The target was a Mor transcription activator domain-containing protein from Sphingobium, possibly a single domain of it.

Target sequence: MRGPGSYHGSDIFQAVADVIGVEATEKLCRALGGTRLYVPATIGAHHPIAVAVGPESAAKIADHFHRTVLALPKGLSRRERVLELRRTTEMTVQEIALATDYTEAGVYKILAEERGGQLDLFNTRIR

Starting binder sequence: DNKLSIEEVARFLRKLSPDLARRFIELIKQGKSLEDAIDAIGDEMLDRGMYKYYYEFADFLGENQ

This is the structural model for those sequences.
Amino acid sequence: MRGPGSYHGSDIFQAVADVIGVEATEKLCRALGGTRLYVPATIGAHHPIAVAVGPESAAKIADHFHRTVLALPKGLSRRERVLELRRTTEMTVQEIALATDYTEAGVYKILAEERGGQLDLFNTRIR
Amino acid sequence: DNKLSIEEVARFLRKLSPDLARRFIELIKQGKSLEDAIDAIGDEMLDRGMYKYYYEFADFLGENQ
């Protein structure tokens, strides 16, 4: 299981996904999330969009979004994903580590750093 | 109301690179529309590997979209 780059429910994400599909949009946002991209009438091979998703998907983006600026949503880093899972789910440290591709020790370290270095000596499993 | 003028684009490009601003103006003088000239300048930035300028230009365009 890989650590996800999670994109919150952005209107821009959905608009692009309606054109090129969710998988290609995730690829685009993984490569270019958090940037603004100018979409010309014709996307050339050197354009960051074409590099990220290939010429077919880039052509569809140009056809639908030409001469606009796309503000691609920023995905969460692996570290930020750990913190999100801790806040929003009942997952254990073991489950979080698997979902984010960290060791359990790595997850404990991230959670301890967020709490200002506090160590929970009586509960080594965080729920 | 959210449309950019030729002068506004040229002024921004001069801050970035006087050479790009000159080329932008030449495209306008040749009869290119504002939109076609913007496309051409953006393409030139990418073709020359000027990605920092490209992203700054995209930010500028998005602020005025």
């Amino acid at each position: 299981m890989r650590g996800p780059g999670s994109y919150h429910g952005s209107d821009i994400f959905q608009a692009v996904a309606d054109v090129i599909g969710v998988e290609a949009t995730e690829k685009l946002c993984r490569a270019l999330g958090g940037t603004r991209l100018y979409v010309p009438a014709t996307i050339g091979a050197h354009h960051p969009i074409a590099v990220a998703v290939g010429p077919e998907s880039a052509a569809k983006i140009a056809d639908h979004f030409h001469r606009t600026v796309l503000a691609l949503p920023k995905g969460l880093s692996r570290r930020e994903r750990v913190l999100e899972l801790r806040r929003t789910t009942e997952m254990t440290v073991q489950e979080i580590a698997l979902a984010t591709d960290y060791t359990e020790a790595g997850v404990y370290k991230i959670l301890a750093e967020e709490r200002g270095g506090q160590l929970d000596l009586f509960n080594t499993r965080i729920r | 109301d959210n449309k950019l003028s030729i002068e506004e684009v040229a002024r921004f490009l001069r801050k970035l690179s006087p050479d790009l601003a000159r080329r932008f103006i030449e495209l306008i003088k040749q009869g290119k529309s504002l939109e076609d000239a913007i496309d051409a300048i953006g393409d030139e930035m990418l073709d020359r590997g000027m990605y920092k300028y490209y992203y700054e230009f995209a930010d500028f365009l998005g602020e005025n979209q």

All structures and binding outcomes here came from computational predictions of the complex, and none was measured.

E63W in the binder likely made a far poorer binder than the starting design. E63, on helix 4, had only grazed target R36, yet with tryptophan there the binder could not be placed reliably on the target. So faint a contact did not explain a loss this large, though a bulky ring may have suited the spot less than an acid.

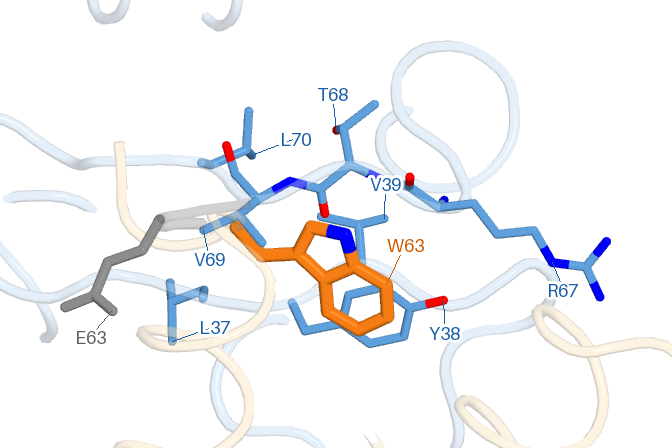
E63W laid onto the earlier design's pose near target Y38, R67, T68 and V69, with the old side chain gray, the new one orange and target residues blue. In every panel, a dashed line is a polar contact in that particular model; only those that persist from model to model count as bonds in the text.

The Y51M mutant's affinity was estimated to be close to that of the starting design. On helix 4, Y51 had brushed target H46, whereas methionine rested against target P48. Binder A58 meanwhile lost its contact with target Y38, so gain and loss may have cancelled. Y51 was retained.

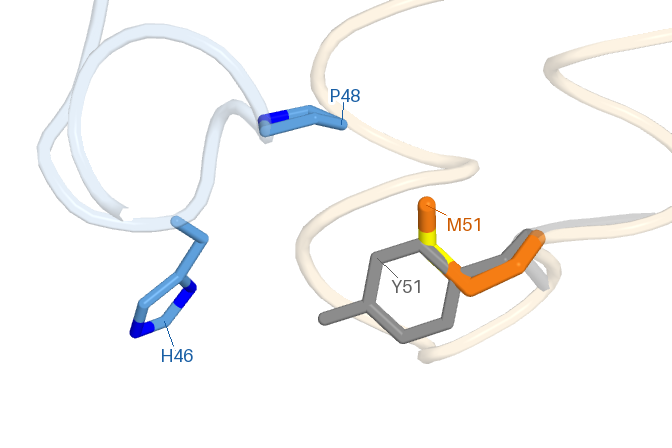
Y51M beside target H46 and P48.

Binding-wise, the D43P mutant was predicted to be severely impaired. D43 had made only marginal contact with target P40, and the mutant gave no trustworthy complex. Proline lacks the backbone NH that a helix needs, so it plausibly distorted helix 3, which carried much of the binder's interface.

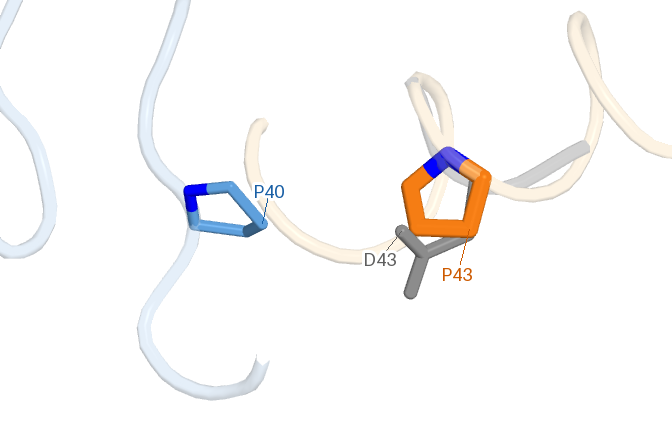
D43P laid onto the earlier design's pose, with target P40.

With L46A, the binder was likely much weaker than the starting design. L46, on helix 3, had lain against target H47 and P48, and the alanine version found no dependable binding position. A methyl group was probably too short to cover the histidine and proline rings.

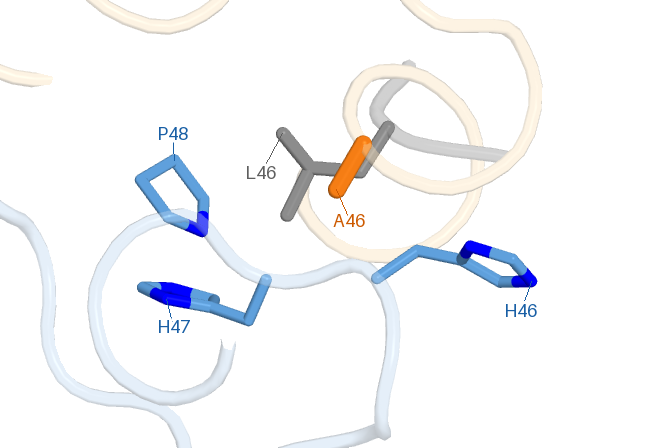
L46A with target H46, H47 and P48.

The Y55Q mutant's estimated affinity was lower than that of the starting design. On helix 4, Y55 had leaned on target L37, while glutamine hydrogen-bonded to the backbone of target R36. Packing was also lost between binder Y54 and target P48, and between binder A58 and target Y38. The new hydrogen bond apparently did not repay the missing nonpolar contact.

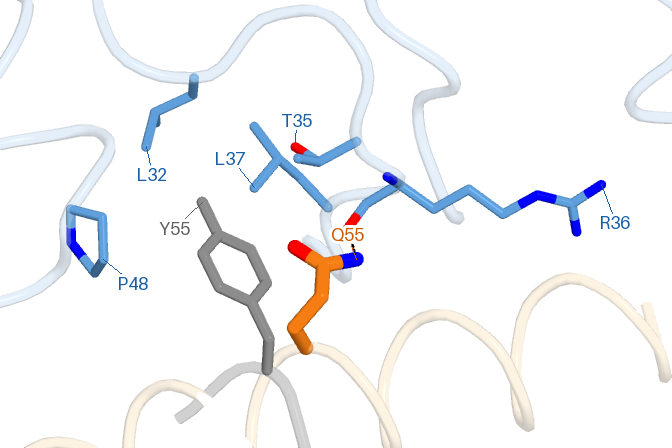
Y55Q among target L32, T35, R36, L37 and P48.

Predicted binding was sharply reduced in the L61I mutant. L61, on helix 4, had sat against target Y38, and with isoleucine no reliable complex emerged. Branching closer to the backbone may have disturbed the fit in this version of the binder, but the contacts gave no firm explanation.

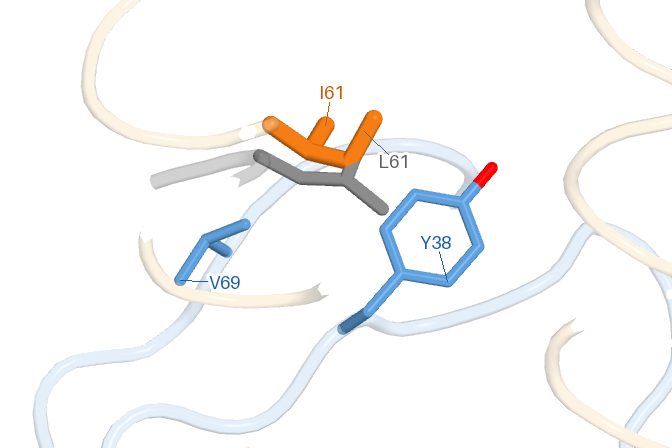
L61I next to target Y38 and V69.

E63D likely gave a better binder than the starting design. Where glutamate had hardly engaged target R36, aspartate formed a salt bridge with it, and binder D59 gained a salt bridge to the same arginine. The shorter side chain may have held the same charge in a more useful position. This mutant became the best design so far.

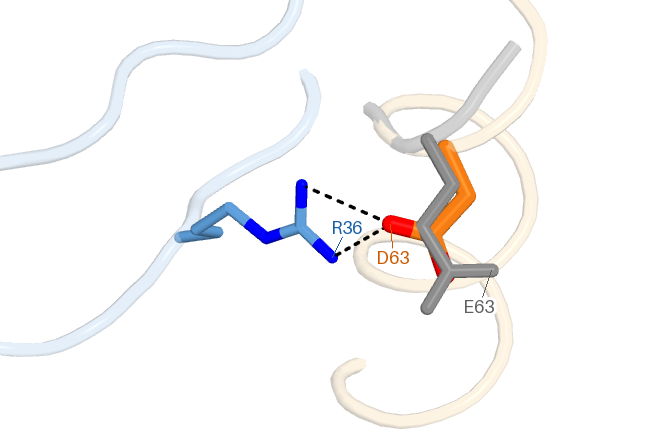
E63D with target R36.

The affinity of the L46I and D47E double mutant was estimated to be near that of the best design so far. On helix 3, isoleucine kept leucine's contacts with target H47 and P48 and added target H46, but glutamate gave up the hydrogen bond from D47 to that histidine. Binder Y51 gained packing against target P48, while binder Y54 lost packing against target Y38 and P48. These exchanges seemed to balance, and neither mutation was kept.

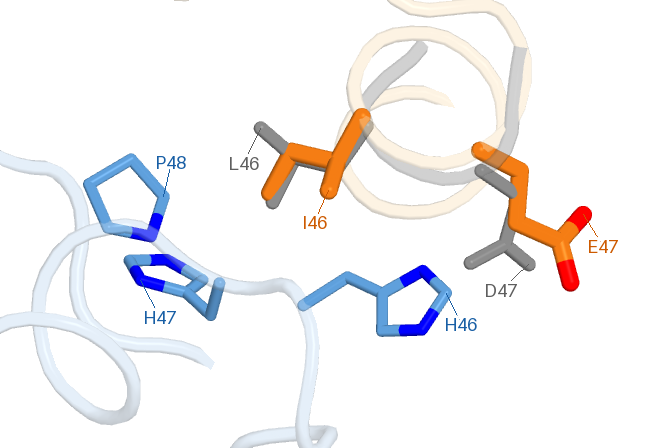
L46I and D47E with target H46, H47 and P48.

In binding terms, the D39S mutant was predicted to be badly impaired. From helix 3, D39 had hydrogen-bonded to target Y38 and the backbone of target A41, touched target P40 and formed a salt bridge with target R67. With serine, the binder's placement became uncertain. A short, neutral hydroxyl probably could not sustain the network built around the carboxylate.

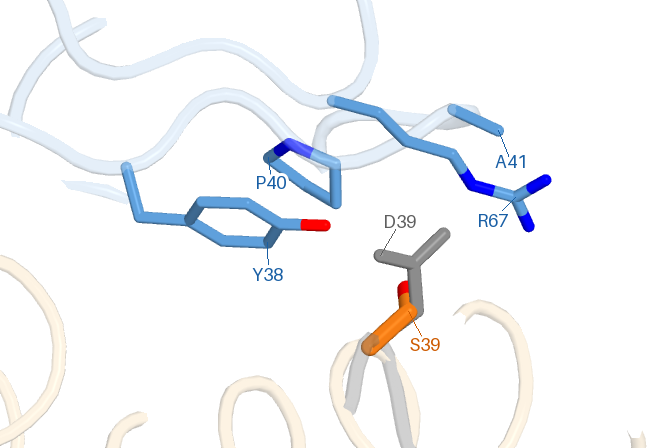
D39S laid onto the earlier design's pose, with target Y38, P40, A41 and R67.

L46F likely produced a far poorer binder than the best design so far. Like leucine, phenylalanine lay against target H47 and P48. Binder Y54 lost contact with target P48, and binder D39 gained packing against target Y38. The larger ring may have crowded Y54, although these modest shifts did not fully account for the drop.

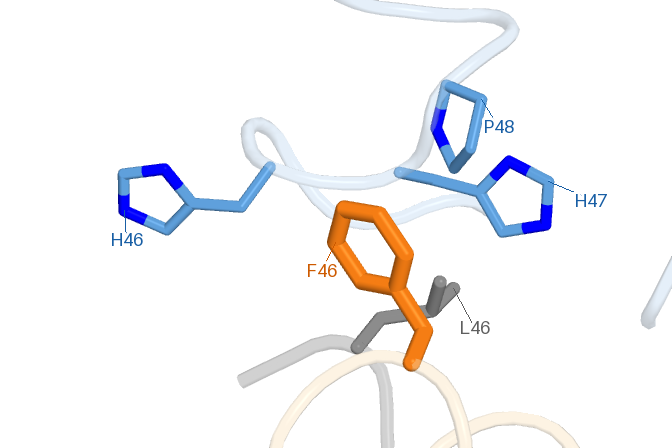
L46F beside target H46, H47 and P48.

The E35Y mutant's computed affinity was close to that of the best design so far. At this helix 3 position, glutamate and tyrosine both rested against target R67. E35 had made no salt bridge, which may be why its charge was dispensable. The mutation was not carried forward.

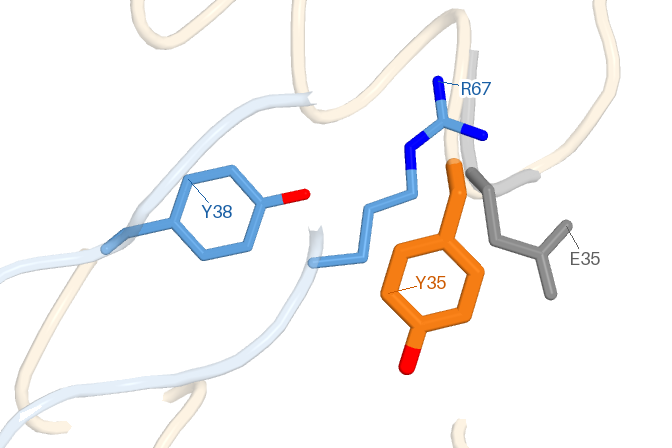
E35Y with target Y38 and R67.

Binding was predicted to be impaired in the Q65R mutant. Q65, at the binder's C-terminus, had lightly touched target T68 and V69, whereas arginine made no lasting contact. An added positive charge may have been unwelcome on a target surface already bearing R36 and R67.

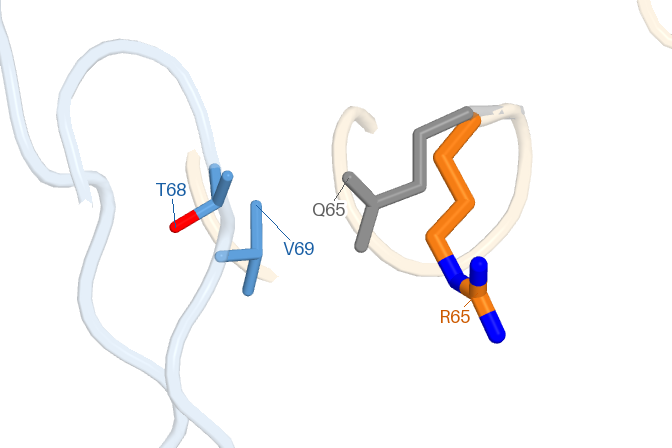
Q65R near target T68 and V69.

N2F and D59N together likely made a better binder than the best design so far. In the N-terminal loop, N2 had had no stable partner on the target, but phenylalanine settled against target Y38 and V69. On helix 4, N59 kept the packing and backbone hydrogen bond with target R36 and traded the salt bridge for a hydrogen bond. Binder Q65 also gained packing against target V69 and a hydrogen bond to its backbone. The added nonpolar contact was a plausible cause, but neither mutation was tested alone. Both were carried forward with E63D.

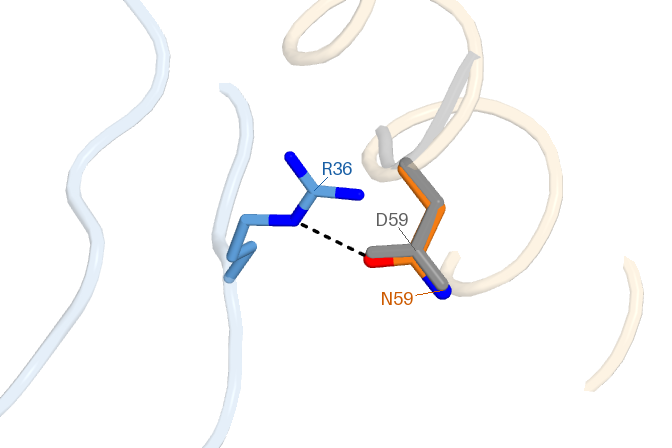
D59N with target R36.

E35Y, tried again in this new background, had an estimated affinity similar to that of the best design so far. Tyrosine once more took over glutamate's contact with target R67 and added nothing else, so E35 stayed.

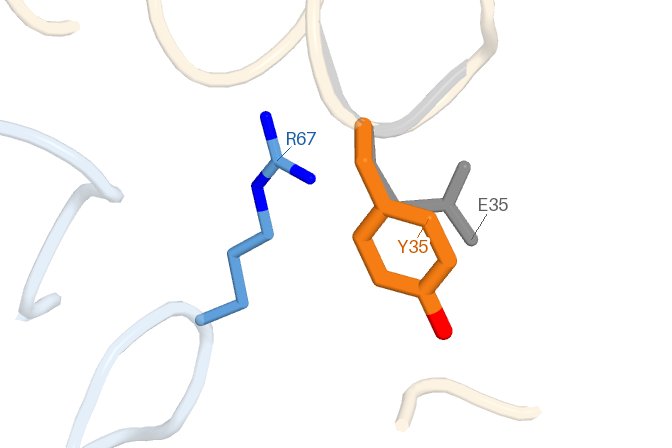
E35Y beside target R67.

Binding-wise, the G42V mutant was predicted to be improved. Glycine on helix 3 had made no persistent contact, while valine reached target Y38. Binder Y51 also gained a hydrogen bond to the backbone of target H46 and packing against target P48. Valine probably filled a gap beside the target's tyrosine, and replacing a flexible glycine may have steadied the helix. G42V joined the best design so far.

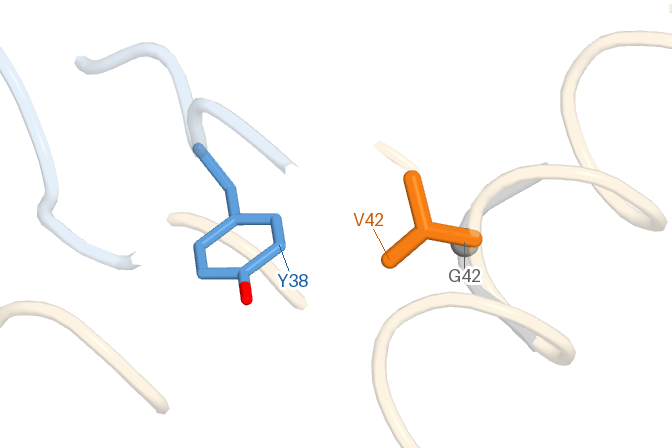
G42V with target Y38.

D39F combined with L46R likely left a far weaker binder than the best design so far. D39 had engaged target Y38, P40, A41 and R67, and L46 had covered target H46, H47 and P48. The mutant yielded no credible bound arrangement. Either a ring in the polar network or a charge at the packing site could have been responsible.

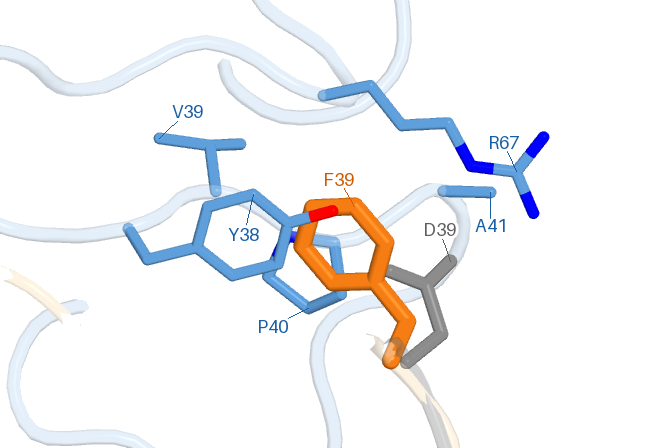
D39F laid onto the earlier design's pose, with target Y38, P40, A41 and R67.

The L20F and L61I mutant's affinity was estimated to be about that of the best design so far. Position 20, on helix 2, stayed off the interface with either residue. I61 kept leucine's contact with target Y38 and added target V69, while binder F2 reached target R67 and binder A58 lost target L37. L61I had been very damaging earlier, so the mutations adopted since, or L20F itself, may have cushioned it. The pair was not kept.

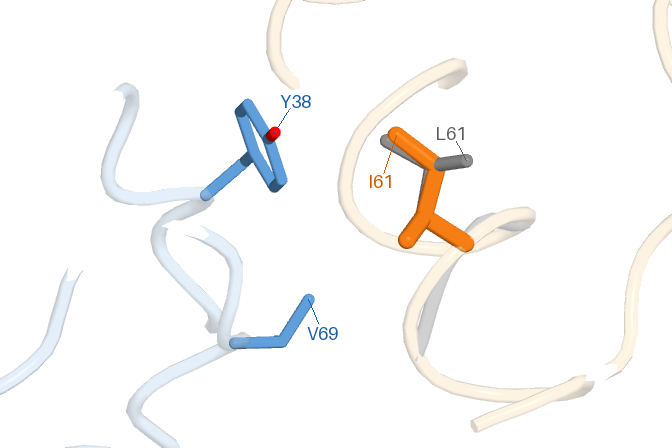
L61I with target Y38 and V69.

Predicted binding was essentially unchanged in the E35D and Y51F mutant. Aspartate preserved the contact with target R67. Phenylalanine, lacking the hydroxyl, lost the hydrogen bond to the backbone of target H46 and only skimmed that residue, and it also came away from target P48. Binder L46 lost target H46, while binder F2 gained target R67 and T68, perhaps in compensation. Neither mutation was adopted.

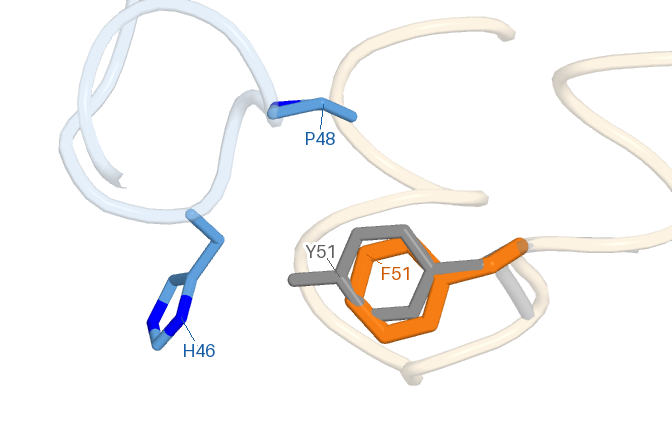
Y51F near target H46 and P48.

The best design overall carried N2F, G42V, D59N and E63D. It was predicted to bind far better than the starting design, and its interface was modelled with confidence.

Final binder sequence: DFKLSIEEVARFLRKLSPDLARRFIELIKQGKSLEDAIDAIVDEMLDRGMYKYYYEFANFLGDNQ

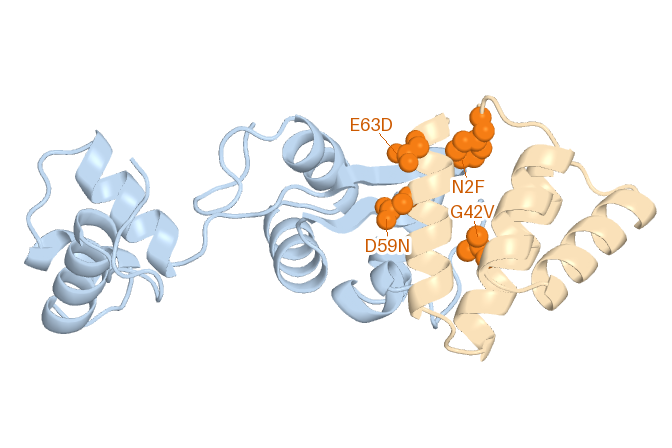
The whole final complex, with the target pale blue, the binder pale orange and the side chains of N2F, G42V, D59N and E63D as orange spheres.

The predictions favored a binder that surrounded target Y38 with nonpolar side chains, here F2, I38, V42, A58 and L61. Beside these, they favored aspartate at binder position 39, linking target Y38, A41 and R67, with binder D36 also pairing with that arginine. Target H46, H47 and P48 were best served by a medium-sized aliphatic residue at binder position 46: leucine, or isoleucine as tested alongside D47E. Binder Y54, never varied, spanned target L37, Y38, H47 and P48, and tyrosine was preferred to glutamine at binder position 55, against target L37. Toward target R36, the favored design offered a short acid at position 63, with asparagine at position 59, and its Q65 held the backbone of target V69. Binder positions 35 and 51 tolerated the substitutions tried.

The predictions argued against removing the binder's carboxylate at 39, putting proline into helix 3 at 43, using a tiny or aromatic side chain at 46, and placing tryptophan at 63 or arginine at 65. Isoleucine at 61 was a risk whose predicted cost depended on the rest of the binder.